Biochemist: The target is an Ig-like domain-containing protein from Clupeocephala: MKKGRFWITPDPYHNDDNIQIGREVKISCQVEATPPEELIFSWLKNGRPLRSSERMVITQTDPDVAPGTTNLDIIDLKFTDFGTYTCVASLKNGGIPEISIDVNISSTTVPPNLTVPREKSPLVTQEGDTVDLQCLVSGKPKPIILWSRSDKEAPMPDGNMLSESYDGVLRIVNVSREMTGTYRCQTSQYNGFNVKPREATVELIVQCK

The starting design is a 64-residue minibinder: MSEEIEEEVREALREFEEEARKEFGANITVRFLSKGSSSGLTIRIILSLELNGKELKKEIEFKL

In silico complex, binder last:
């Protein structure tokens, strides 16, 4: 894992919704000179020339259009994309003055982890009740939690094979005896953060009335 | 670029950085560099950052 050194513990800017791994980030530089001058744009990543690719898409206005605009789209943001991105604008005919804008993208990160407190498994409930299964979730970015049956290959109570949760809670309404079993919560793999998914299990016991 | 203008540009970029942290929850740092001497040009820059359908913009104007 190349970017594990970006995480900080403790995190002074704790915000469970603050990371956007897997999303598109667009950086736009628009530059206008007065009196009008033709501008040439380029992009650097960490001081090295950056070229368009499948995930790094550069688009820009024609050189003779004012104001000039260059865009960098970072598609499917990964932790390996953190770094300094530089928009460079220079005069077509002179190259001086040259204008550079550095945008450093970084985030505090904490590897994902899941735990189930001993007092919250096994959960014992009565048929017909509503119950909340819970995994305690940590990590920055906050992982999406996937719930599944671990004791058998069967759908979750909602009919899906996997149920998504963002807070680590799985609510089951009107539990039935067939729902007794072991449930697994697991983290999704971080995009670009090649870490084995974390797992934890919760045992549910549904008693007859 | 004068020391006063350079500091005004840096302060505007710090404001952009702080808004990006609040809005997107990511540390974004922005540094402006100008190579060369004054040439009598007025430069207007619009920097935009878009994430999750939200956009932040900052406009900066200065003379070289």
């Amino acid at each position: 894992m190349k970017k594990g050194r970006f995480w900080i513990t403790p995190d002074p800017y704790h915000n469970d919704d603050n990371i956007q791994i897997g999303r598109e980030v667009k950086i736009s530089c628009q530059v206008e000179a007065t009196p009008p001058e033709e501008l040439i744009f380029s992009w650097l990543k960490n001081g090295r020339p950056l070229r368009s690719s499948e995930r790094m898409v550069i688009t820009q206005t024609d050189p003779d259009v004012a104001p000039g605009t260059t865009n960098l789209d970072i598609i499917d943001l990964k932790f390996t994309d953190f770094g300094t991105y530089t928009c460079v604008a220079s005069l077509k005919n002179g190259g001086i003055p040259e204008i550079s804008i550095d945008v450093n993208i970084s985030s505090t990160t904490v590897p994902p982890n899941l735990t189930v407190p001993r007092e919250k498994s096994p959960l014992v409930t009565q048929e017909g009740d509503t119950v909340d299964l819970q995994c305690l979730v940590s990590g920055k970015p906050k992982p999406i939690i996937l719930w599944s049956r671990s004791d058998k290959e069967a759908p979750m109570p909602d009919g899906n094979m996997l149920s998504e949760s963002y807070d680590g809670v799985l609510r089951i309404v009107n539990v039935s005896r067939e729902m007794t079993g072991t449930y697994r919560c697991q983290t999704s793999q971080y995009n670009g953060f090649n870490v084995k998914p974390r797992e934890a299990t919760v045992e549910l016991i549904v008693q007859c009335k | 670029m004068s020391e006063e203008i350079e500091e005004e540009v840096r302060e505007a970029l710090r404001e952009f950085e702080e808004e990006a942290r609040k809005e997107f929850g990511a540390n974004i740092t922005v540094r402006f560099l100008s190579k060369g001497s004054s040439s009598g040009l007025t430069i207007r820059i619009i920097l935009s950052l878009e994430l999750n359908g939200k956009e932040l913009k900052k406009e900066i104007e200065f003379k070289l």

How does it sit?

Structural biologist: Its first strand pairs backbone to backbone with target E98 through S106, and its second with target K26 through T34. Hydrophobic side chains meet target I99, I101 and V103. All structures and binding effects here are computed, so they are plausible estimates rather than measurements.

Biochemist: Binder L33 pairs with target S100, L41 contacts target P35 and E37, and L51 grazes target V25. Does L33R+L41M+L51F improve complementarity?

Structural biologist: Yes, predicted binding improves, making this the running best. R33 adds a salt bridge to target D102, M41 contacts target A33 and E37, and F51 meets target Q20 and V25. Charge pairing and fuller packing may both contribute.

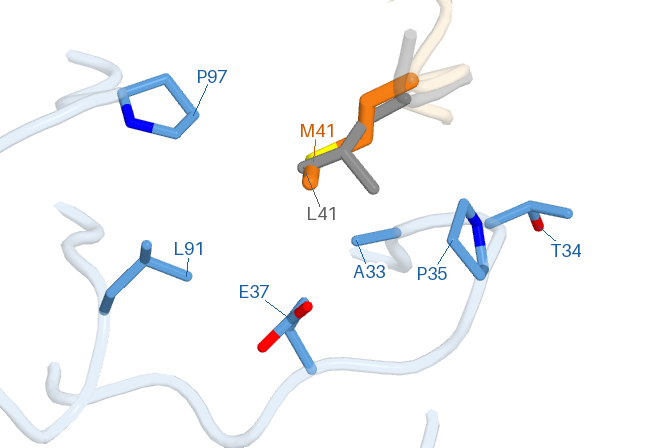
L41M near target A33, P35 and E37, with the old side chain gray, the new orange and target residues blue. Dashes in these pictures mark polar contacts in a single prediction; only those that persist from model to model count as bonds in the text.

Biochemist: Binder I45 and L47 touch target I101, L47 also V103, and I46 lies against target Q30. How would you describe the impact of I45Y+I46L+L47M?

Structural biologist: Strongly negative, the prediction says. Y45 reaches target C29, V31, I99 and I101, while M47 loses target V103. Tyrosine may be too bulky or polar here despite its extra contacts.

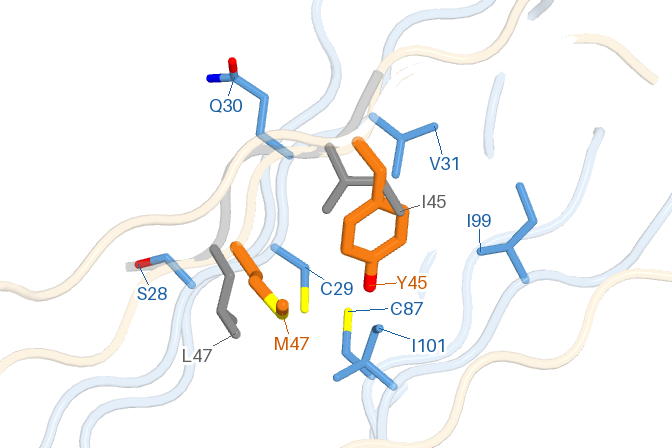
I45Y and L47M beside target C29, V31, I99 and I101.

Biochemist: Binder M41 touches target A33 and E37, while R44 and S48 pair with target E32 and S28. Does M41Y+R44K+S48A make the binder less effective?

Structural biologist: No, about equally effective in the model, so it isn't kept. Y41 hydrogen-bonds to target E37, K44 salt-bridges target E32, and A48 keeps its backbone pairing. These positions seem to allow some variety.

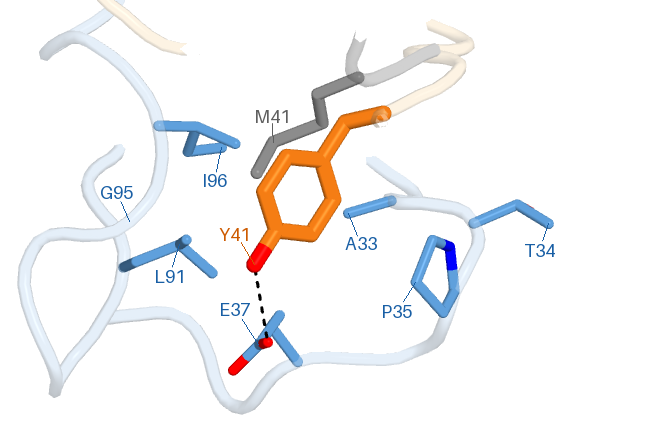
M41Y near target P35, E37, L91 and I96.

Biochemist: Binder I45 rests on target I101, and L49 on target I27. Will I45Y+L49E engage the target more strongly?

Structural biologist: No, far less strongly by prediction, with no reliable placement. Tyrosine at 45 again accompanies a large drop, though putting a charge against isoleucine could also be costly.

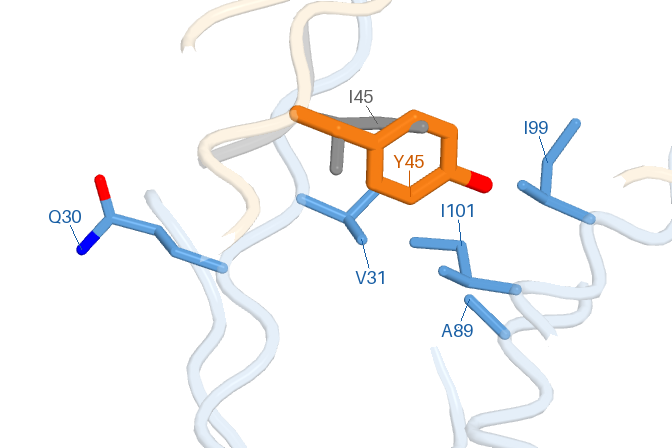
I45Y, overlaid on the earlier pose, near target V31, I99 and I101.

Biochemist: Binder R33 salt-bridges target D102, I46 touches target Q30, and L47 meets target I101 and V103. Does R33Y+I46Q+L47V help or hurt?

Structural biologist: It hurts predicted binding. Y33 touches target D102 without the salt bridge, Q46 keeps only backbone pairing, and the shorter V47 misses target V103. Any of these losses could matter.

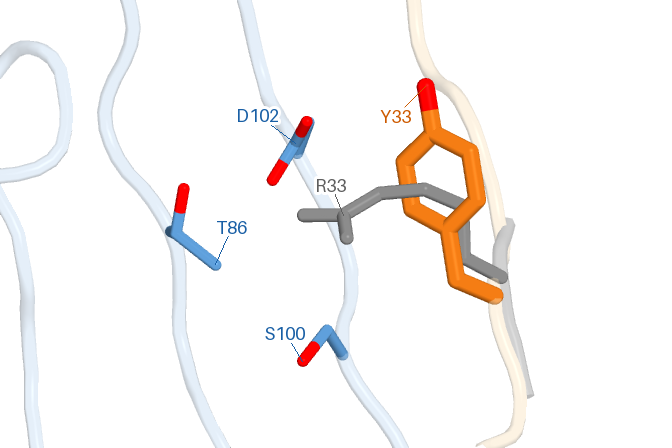
R33Y beside target S100 and D102.

Biochemist: Binder F32 sits on target I99, S34 brushes target E98 and I99, and M41 touches target A33 and E37. How should F32N+S34G+M41R rank against the running best?

Structural biologist: Far below it, computationally, and the pose moves. R41 gains a salt bridge to target E37, but N32 makes little contact. Losing hydrophobic cover, perhaps with glycine loosening the strand, may outweigh that gain.

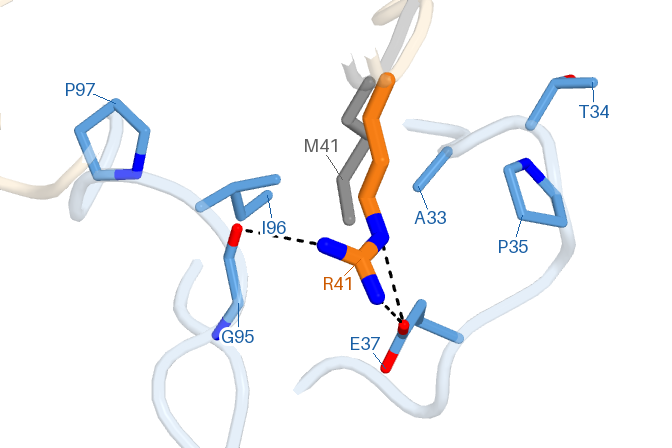
M41R near target E37 and I96.

Biochemist: Binder A26 skims target S106, L47 contacts target I101 and V103, and E50 pairs with target K26. Does A26Q+L47F+E50Q improve the fit?

Structural biologist: No, predicted binding worsens. Q26 and Q50 change little, while F47 additionally reaches target I27 and C29. The contacts don't explain the decline, though the ring might crowd the site.

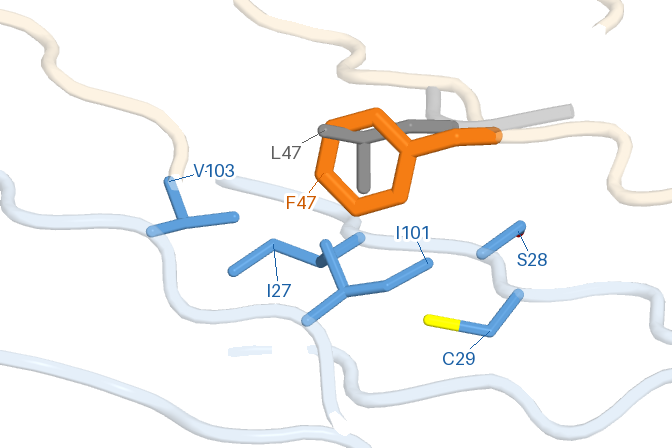
L47F among target I27, C29, I101 and V103.

Biochemist: Binder I28 touches target I105, and N52 just reaches target R23 and E24. What impact does I28V+N52D have?

Structural biologist: Negligible, most likely, and it isn't carried forward. D52 salt-bridges target R23 and hydrogen-bonds to target E24's backbone, while V28 loses target I105. These may cancel, or each matter little.

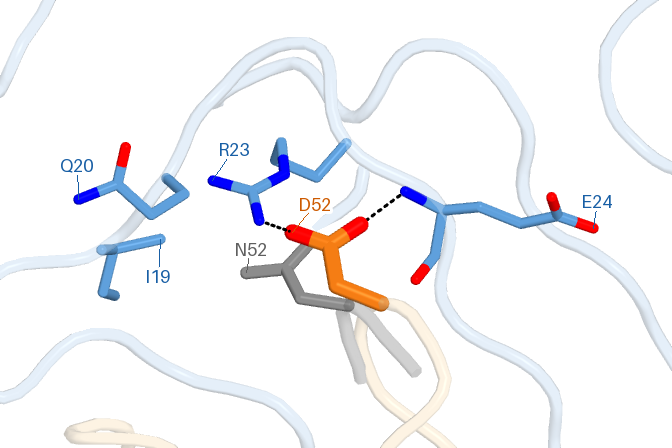
N52D beside target R23 and E24.

Biochemist: Binder A26 skims target S106, I28 touches target I105, and K35 salt-bridges target E98. Is A26L+I28V+K35R less effective?

Structural biologist: No, it is predicted to be more effective and becomes the running best. L26 grazes target F82 and I105, V28 again loses I105, and R35 keeps the salt bridge. Nothing in these contacts clearly accounts for the gain.

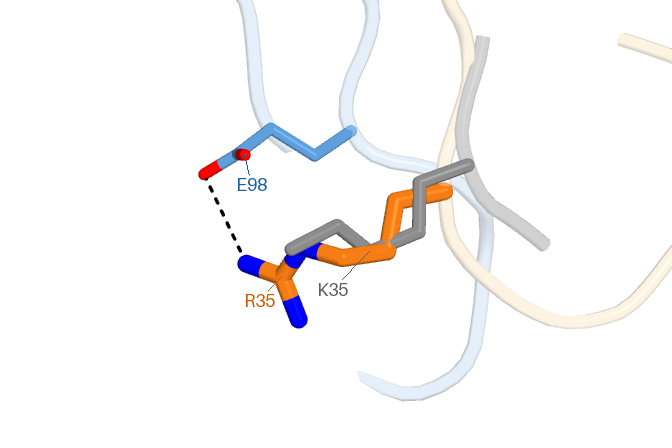
K35R beside target E98.

Biochemist: Binder N27 pairs with target S106, R35 pairs with and salt-bridges target E98, and L47 contacts target I101 and V103. Will N27R+R35P+L47Y bind more strongly?

Structural biologist: No, much less strongly in the model, which cannot place it confidently. Proline lacks a backbone NH and a charge, and tyrosine brings a hydroxyl to a hydrophobic patch; either could be responsible, as could R27.

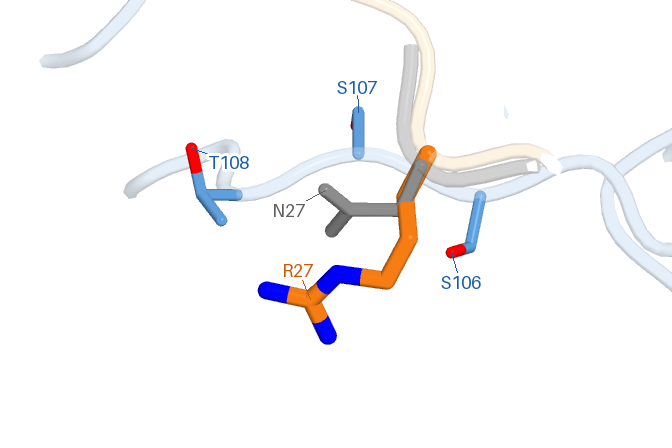
N27R near target S106, S107 and T108.

Biochemist: Binder M41 touches target A33, E37 and I96, L47 target I101 and V103, and F51 target V25. Does M41H+L47G+F51S help or hurt?

Structural biologist: It is expected to hurt badly. H41 hydrogen-bonds to target E37 and S51 to target E24's backbone, but G47 gives up leucine's packing. Those polar gains probably cannot replace the hydrophobic contact.

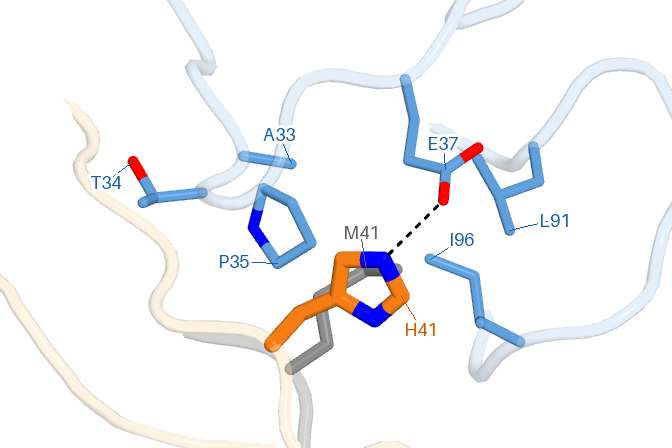
M41H near target P35 and E37.

Biochemist: Binder I46 lies against target Q30, and L47 against target I101 and V103. Where does I46L+L47R rank?

Structural biologist: Far below the running best in predicted binding, without a trustworthy pose. I46L is conservative, so I suspect the charge placed among hydrophobic residues, though it isn't isolated.

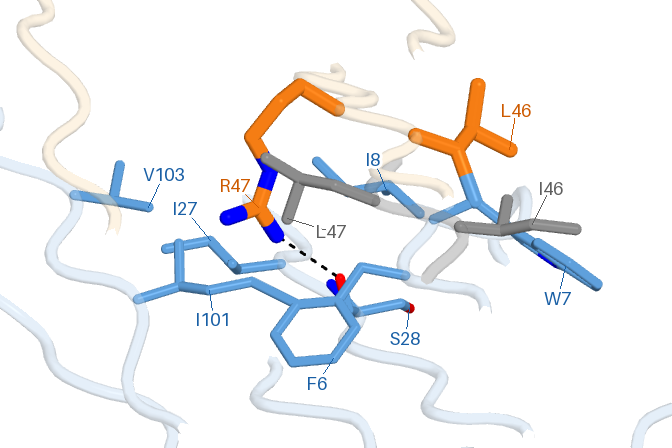
L47R and I46L near target I27, I101 and V103.

Biochemist: Binder F32 now rests on target I101, and S48 pairs with target S28. Does F32I+S48G improve complementarity?

Structural biologist: Yes, computed binding improves, and this becomes the running best. Both contacts persist, and binder R35 now also packs against target E98. Isoleucine suits strands and stays hydrophobic, but such similar contacts leave the cause uncertain.

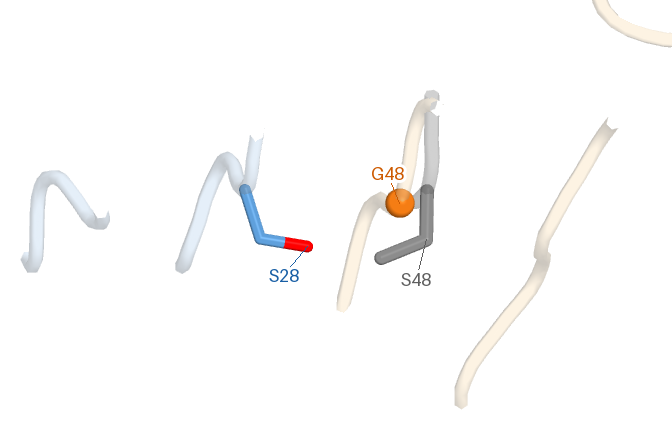
S48G beside target S28.

Biochemist: Binder R44 pairs with and salt-bridges target E32, while L49 lightly touches target V25 through I27. How would you describe the impact of R44Y+L49P?

Structural biologist: Very negative, most likely. The modelled binder shifts, with Y44 on target F6 and W7 and P49 on target H14 and R23. Proline probably disrupts the strand, and the E32 salt bridge is gone.

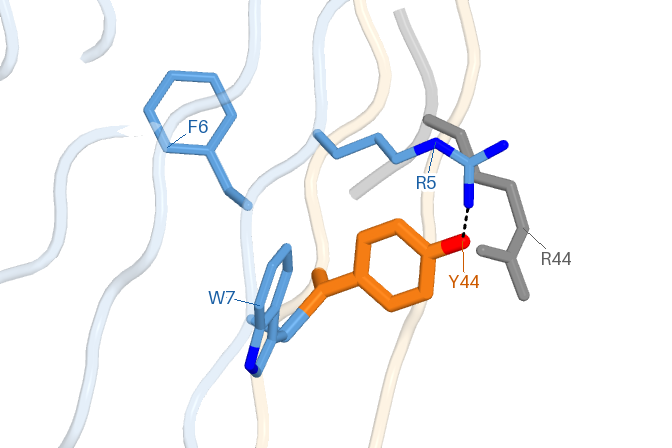
R44Y near target R5, F6 and W7, with the old binder overlaid on the new pose.

Biochemist: Binder N27 pairs with target S106, while R31 and R44 salt-bridge target D102 and E32. Does N27R+R31H+R44E make it less effective?

Structural biologist: Yes, far less by prediction, and no dependable pose emerges. E44 would face a like charge, and histidine is a weak partner for aspartate. R27 may also contribute, having appeared in another large drop.

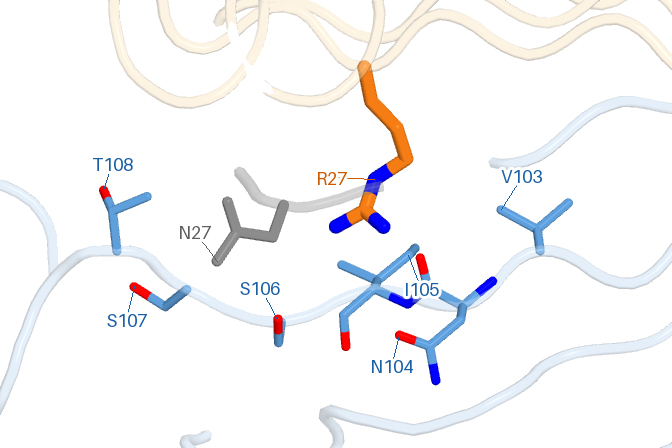
N27R, overlaid on the earlier pose, near target I105, S106 and T108.

Biochemist: Which design is best overall?

Structural biologist: The one combining L33R+L41M+L51F, A26L+I28V+K35R and F32I+S48G: MSEEIEEEVREALREFEEEARKEFGLNVTVRIRSRGSSSGMTIRIILGLEFNGKELKKEIEFKL

Its predicted binding is far better than the start's, with a confidently modelled interface.

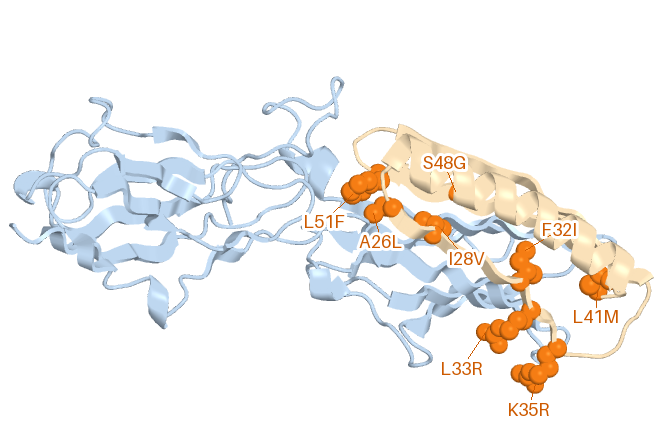
The final complex, target pale blue and binder pale orange, with side chains that differ from the start as orange spheres.

Biochemist: What does this target want from a binder?

Structural biologist: The predictions favor two intact strands pairing with the target's backbone, with moderately sized hydrophobic side chains at binder 32, 43, 45 and 47 covering target V31, A33, I99 and I101. Every design replacing L47 is predicted to be worse, although other substitutions always accompany it. At the margins, binder L26 meets target I105, and F51 target V25 and L77.

They also favor positive side chains facing the target's acids: binder 31 and 33 for D102, 35 for E98, and 44 for E32. Binder 41 and 48 appear more flexible in what they accept. They argue against proline in the pairing strands, a negative charge at binder 44, and charged, polar or oversized residues on the central hydrophobic patch, even when those add contacts.